Engineer: The target is a phosphohydrolase from Clostridia, possibly a single domain of it: MNKELTREMIKYLNGDVKRINHMLKVRAFSEIIADGEKTDEKTKDVLLSAAAVHDIGIHICEKKYGSTAGCYQEKEGPDEARKLMTSLGFPKDDIERVCFLVAHHHTYTDDMSPDYRILIEADFIVNAFEDSLNEKAVRAARKNIFRTETGKKLLDEMYLGKHCEE

The starting minibinder is: RTEKERERLFYLLVWQLMREMAKNPNDDEELDKEVDRFLDKNDFSYIKEYGFSREELRRRFREFFN

Modelled complex:
């Protein structure tokens, strides 16, 4: 079902290729980190669904507020994700968990659940390049936001000059 | 507002500052200047509703980036 959700996200974003590619990259890094952390299949399915729709509210936020700031996405994103997932027949509990993840992926709450932590880490890995984040920001995120060993290793290899750490 | 809500706002501000901080600050003074510019650009009255002073935000940003 998360493959169908990804297809519906592409349709929903209606030619916004940059945003579509962002969502696909976050989904791919989420899968890599989940596998490295040996995340169970049910949790991984929820995570990959959340990755596919985590920024789905961005167009509504731009139209309503002239801004995509996280506080506006927290307000608008869950309803759009719920609509797509309901139309595809997702279980209610999965829909509500994905809505929580969509609402909070910018706020780093104290939720230590694997789906939440991995989504945040994957989203940061993609944004570090797309937003041209400086090294100080990447090091700060590694220290204060990243919790998984797989996610930290990806940051080291991709952004911090450690291409084959032993 | 609760400390949990204040913490959530702080991390939202962290994300936004990371995107707006184009240069790598070399010390706390340069970081404070980036923070001040960032806070001047945003609606400060919204931040005040959460009970943040500018000095508290500078301190939290220093701890986060150092």
């Amino acid at each position: 079902m998360n493959k169908e959700l990804t297809r519906e996200m592409i349709k929903y974003l209606n030619g916004d290729v940059k945003r579509i590619n962002h969502m696909l990259k976050v989904r791919a890094f989420s899968e890599i980190i989940a596998d490295g952390e040996k995340t169970d299949e049910k949790t991984k399915d929820v995570l990959l669904s959340a990755a596919a729709v985590h920024d789905i509210g961005i167009h509504i936020c731009e139209k309503k507020y002239g801004s995509t700031a996280g506080c506006y996405q927290e307000k608008e994103g869950p309803d759009e994700a719920r609509k797509l997932m309901t139309s595809l027949g997702f279980p209610k509990d999965d829909i509500e968990r994905v809505c929580f993840l969509v609402a909070h992926h910018h706020t780093y709450t104290d939720d230590m659940s694997p789906d939440y932590r991995i989504l945040i880490e994957a989203d940061f890995i993609v944004n570090a390049f797309e937003d041209s984040l400086n090294e100080k920001a990447v090091r700060a995120a590694r220290k204060n936001i990243f919790r998984t060993e797989t996610g930290k290793k990806l940051l080291d290899e991709m952004y911090l000059g450690k291409h084959c750490e032993e | 507002r609760t400390e949990k809500e204040r913490e959530r706002l702080f991390y939202l501000l962290v994300w936004q500052l990371m995107r707006e901080m184009a240069k790598n600050p070399n010390d706390d003074e340069e970081l404070d200047k980036e923070v001040d510019r960032f806070l001047d650009k945003n609606d400060f009255s919204y931040i005040k509703e959460y009970g943040f002073s500018r000095e508290e935000l500078r301190r939290r940003f220093r701890e986060f980036f150092n």

Analyst: All structures and outcomes here are computed, not measured, and binding changes reflect how a structure prediction model rates each variant's interface.

Engineer: The first trial makes R19->K and E63->R in the binder. What happens?

Analyst: The ranking hardly moves. In helix 1, K19 still lies against target D131 but loses arginine's salt bridge, which suggests that bridge is dispensable. Position 63, in helix 4, only grazes target K143 with either charge. Neither mutation is kept.

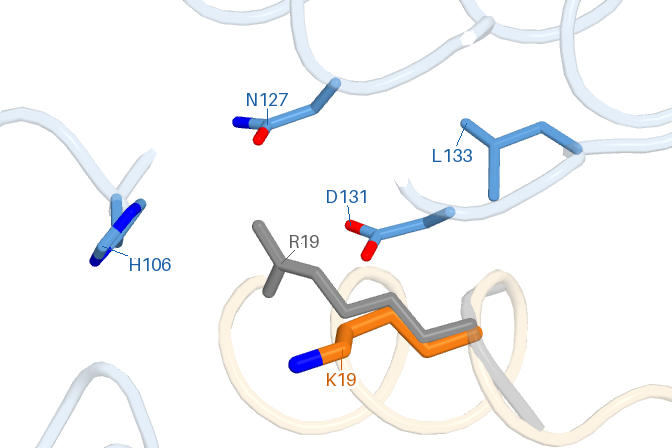
R19->K near target D131 and L133, with the old side chain gray, the new one orange and target residues blue. Dashes in these pictures mark polar contacts in a single prediction; the discussion ignores those that don't recur across predictions.

Engineer: What about L12->Q with M18->Q, both in helix 1?

Analyst: The pair ranks about the same and is set aside. Binder L12 rested on target G70, H106 and T107, whereas glutamine just brushes T107. Binder Q18 keeps target A137 and trades F124 for L133, so a polar chain of similar length seems tolerated there.

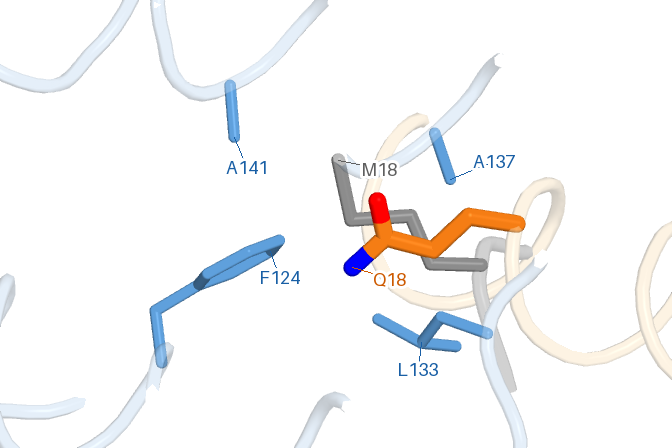
M18->Q with target F124, L133 and A137.

Engineer: And W15->M, in the same helix?

Analyst: That ranks better and becomes the working design. Tryptophan packed against target F124 and hydrogen-bonded to the backbone of H106. Methionine gives up the bond but keeps F124, while binder M21 picks up target K136. A slimmer, flexible hydrophobic chain may let the helix settle more comfortably.

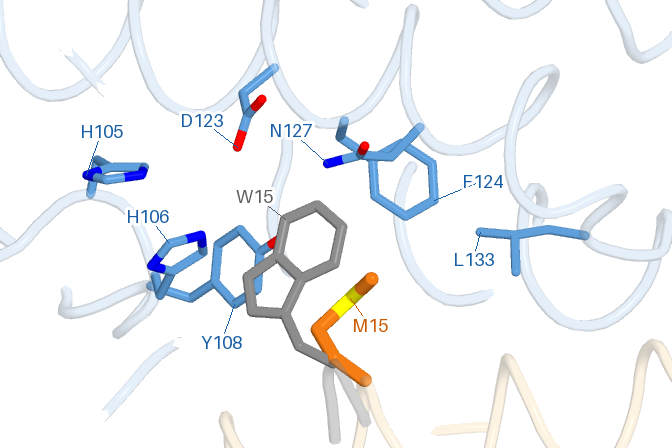
W15->M with target H106 and F124.

Engineer: With M15 in place, how does L12->H fare?

Analyst: It ranks far worse. Leucine now only skims target H106; histidine lightly touches C71, E74, H106 and T107. The binder shifts, and its M21 and F65 lose target K136. The rigid, polar ring may fit poorly here.

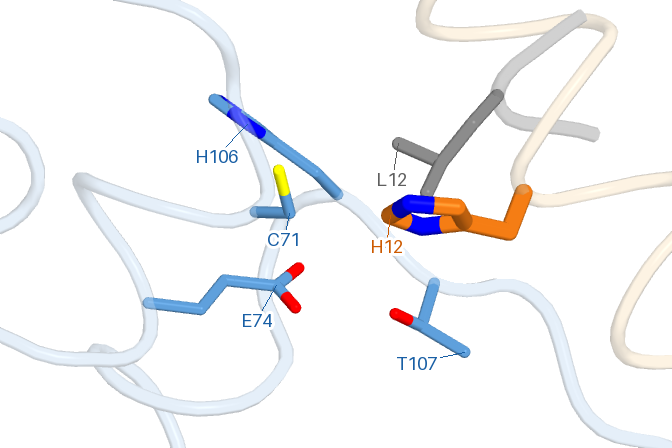
L12->H with target C71, E74, H106 and T107.

Engineer: Suppose helix 1 takes Y11->S.

Analyst: The ranking is essentially unchanged, so tyrosine stays. Its ring lay against target Y108, and the much smaller serine contacts both T107 and Y108. An aromatic side chain appears unnecessary.

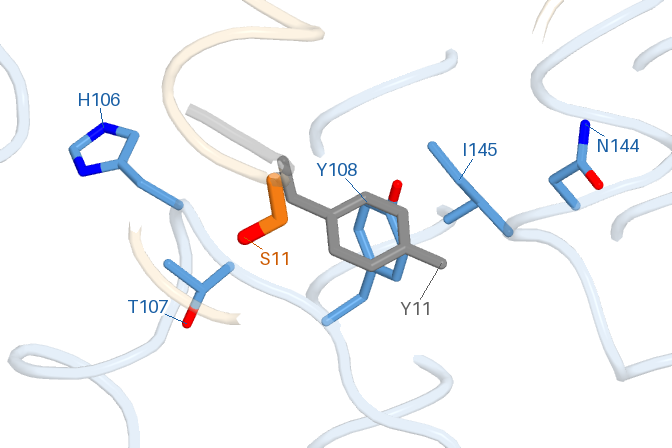
Y11->S with target T107 and Y108.

Engineer: What does F64->V do in helix 4?

Analyst: It ranks far worse, with no reliable placement on the target. Phenylalanine covered target A140, N144 and I145, and its backbone hydrogen-bonded to N144. Valine is also hydrophobic, but probably too short to fill that space.

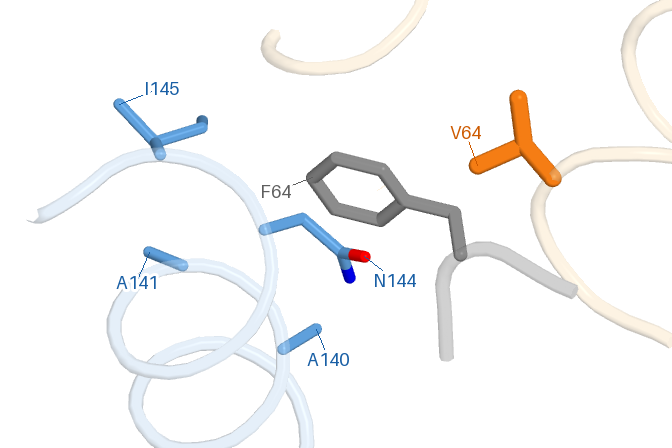
F64->V with target A140, N144 and I145.

Engineer: Next come A22->V in helix 1 and E63->D.

Analyst: Together they rank much worse. Binder A22 sat against target L133, but valine finds no lasting contact. The backbone hydrogen bond from binder E63 to target K143 also fades to a light touch. Both replacements suit helices less well, so either could be responsible.

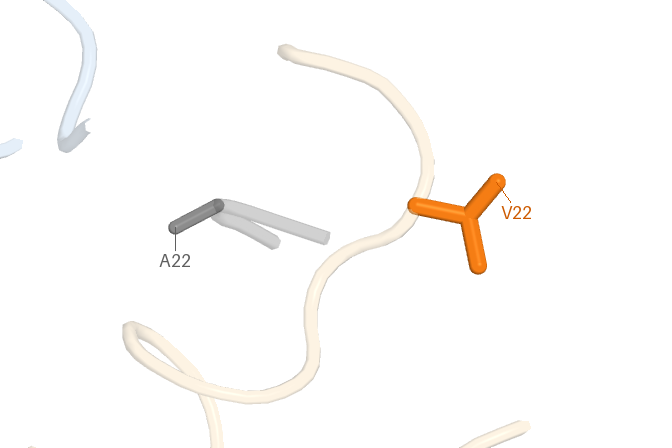
A22->V, with the old binder overlaid on the new pose and no target residue close enough to draw.

Engineer: How about Y11->N with R19->I?

Analyst: This variant ranks far worse. Binder N11 still meets target Y108, and I19 meets D131 without a salt bridge. Lysine lost that bridge harmlessly, so the contacts don't explain the drop. A hydrophobic group beside aspartate could be unfavorable, but neither mutation is isolated.

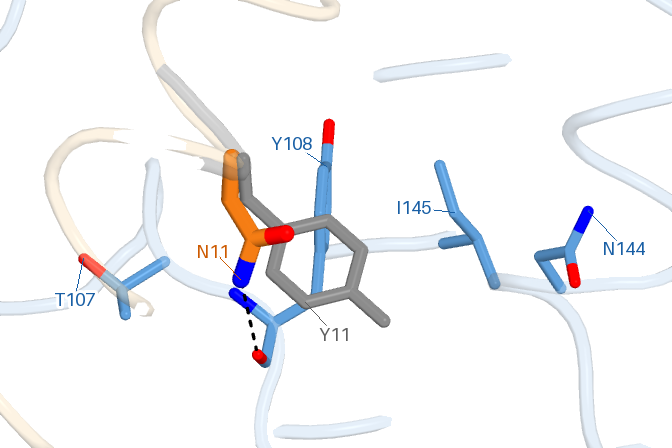
Y11->N with target T107 and Y108.

Engineer: And F65->E, at the end of helix 4?

Analyst: It ranks much worse, and the model cannot dock it convincingly. Binder F65 lay across target K136 and A140. Glutamate could in principle pair with that lysine, but the patch seems to want a broad nonpolar face.

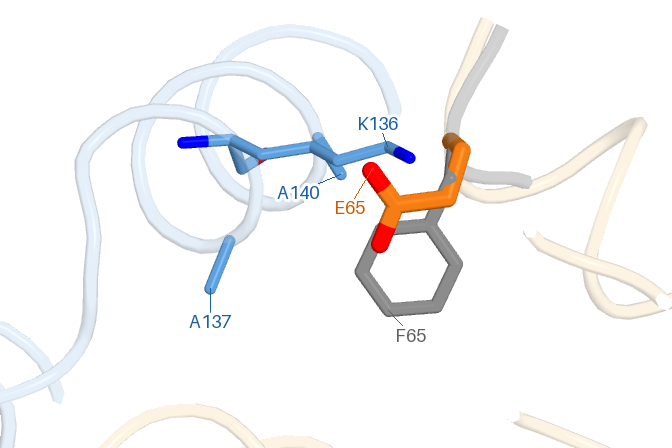
F65->E overlaid on the earlier pose, with target K136 and A140.

Engineer: What if M21->Y in helix 1 accompanies F64->R?

Analyst: The result ranks far worse, without a dependable pose. Binder M21 leaned on target K136, and F64 on A140, N144 and I145. Putting a charge on that largely nonpolar patch is a plausible cause, though the bulkier tyrosine may contribute.

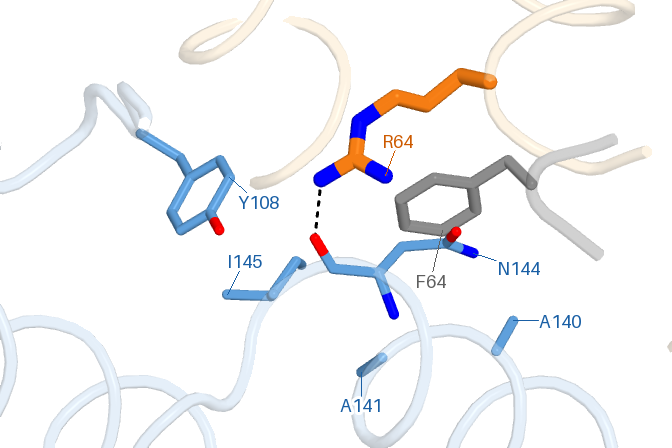
F64->R with target A140, N144 and I145.

Engineer: Now take R8->L in helix 1 with F65->V.

Analyst: Again the variant ranks far worse and has no credible binding position. Binder R8 packed against target T107 and formed a salt bridge with E74, which leucine cannot make. Valine removes the ring from target K136 and A140. Either loss might be enough.

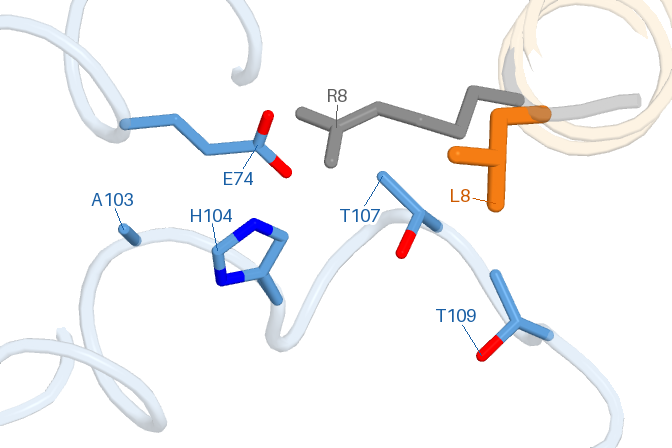
R8->L overlaid on the earlier pose, with target E74 and T107.

Engineer: What comes of pairing Y11->S with V14->A in helix 1?

Analyst: The pair ranks better and joins M15 in the working design. Binder S11 contacts target T107 and Y108, now hydrogen-bonding to the Y108 backbone. V14 had no stable partner, while A14 grazes Y108, and binder M15 moves from target F124 to H106. Serine alone made no difference, so trimming both may let the helix nestle against this loop; alanine alone is untested.

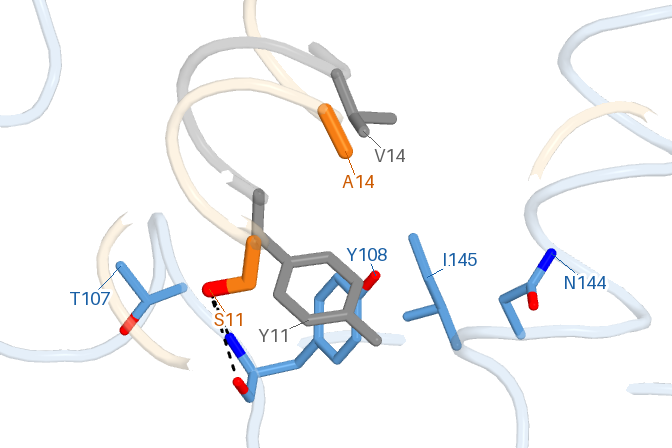
Y11->S and V14->A with target T107 and Y108.

Engineer: From there, what does E7->Q do?

Analyst: It ranks level with the working design and isn't adopted. Binder E7, in helix 1, sits near the like-charged target D110, while glutamine has no persistent contact. Any repulsion there appears to cost little.

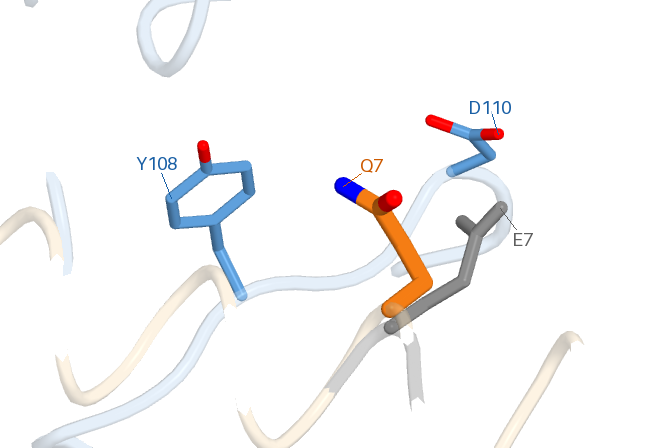
E7->Q with target Y108 and D110.

Engineer: And F65->Q?

Analyst: That ranks far worse, leaving the binder's placement uncertain. Glutamine is neutral, so charge alone is unlikely to explain the glutamate result. Losing the ring over target K136 and A140 fits every replacement tried here.

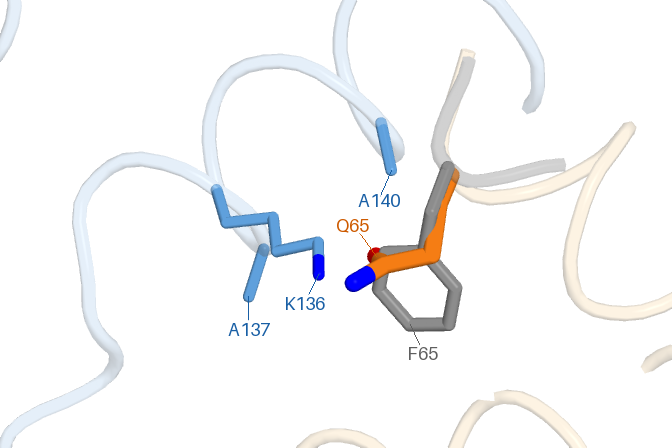
F65->Q overlaid on the earlier pose, with target K136 and A140.

Engineer: How does S11->R with F64->P turn out?

Analyst: It ranks much worse, and no trustworthy pose emerges. Arginine may crowd target T107 and Y108, where serine made its hydrogen bond. Proline removes the ring from target A140 and N144 and tends to disrupt helices. Their effects can't be separated.

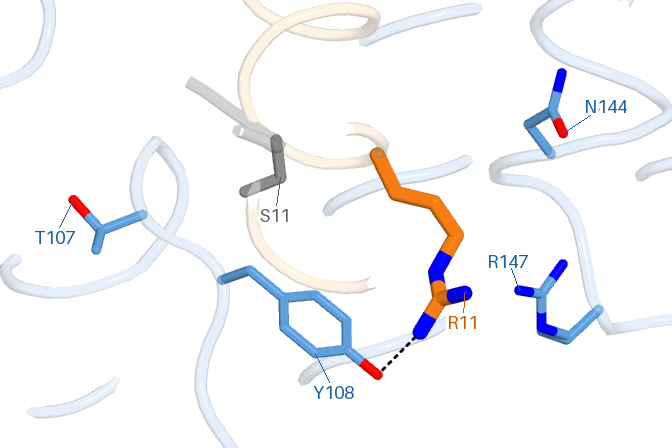
S11->R with target T107 and Y108.

Engineer: What about L12->H with E30->P, in a binder loop?

Analyst: The combination ranks worse. Leucine rested on target T107; histidine lies against G70, C71 and H106 instead, and binder M15 swings back from target H106 to F124. Position 30 has no regular target contact either way. Histidine is the likelier cause, given its earlier result alone.

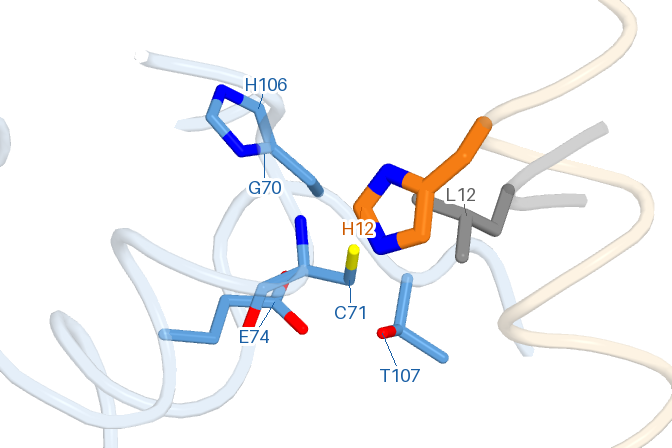
L12->H with target G70, C71, H106 and T107.

Engineer: And L12->H with another loop mutation, F52->Y?

Analyst: This ranks far worse. Binder H12 only brushes target H106 and T107, and binder R8 loses its salt bridge to target E74 and its hydrogen bond to T107. Neither residue at 52 engages the target steadily. Histidine may again be unsettling helix 1, though an effect of tyrosine on the fold is possible.

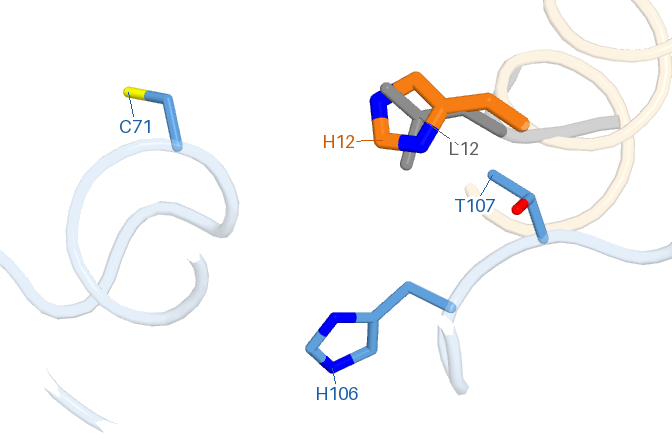
L12->H with target C71, H106 and T107.

Engineer: Which design comes out best overall?

Analyst: The one carrying W15->M, Y11->S and V14->A. It ranks far better than the start, with a confidently predicted interface.

Its sequence is: RTEKERERLFSLLAMQLMREMAKNPNDDEELDKEVDRFLDKNDFSYIKEYGFSREELRRRFREFFN

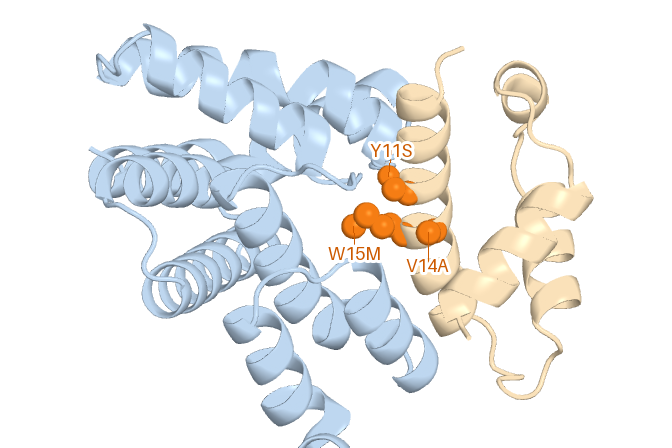
The final complex, with the target pale blue, the binder pale orange and side chains that differ from the start as orange spheres.

Engineer: So what does this target want from a binder?

Analyst: The predictions favor phenylalanine at binder positions 64 and 65, covering target A140, N144 and K136, with nearby backbone hydrogen bonds to K143 and N144. Every variant replacing either ring ranks far worse.

Along binder helix 1, they favor small residues at 11 and 14 together beside target Y108, flexible methionine at 15 against H106 and T107, and leucine at 12 on T107. Binder R8 pairing with target E74 and A22 against L133 look worth keeping, though neither is changed alone. Binder 18 tolerates glutamine and 19 lysine in the pairs tried, and neutralizing E7 brings no predicted gain.

The clearest things to avoid are histidine at binder 12 and small or polar substitutes for the phenylalanines at 64 and 65.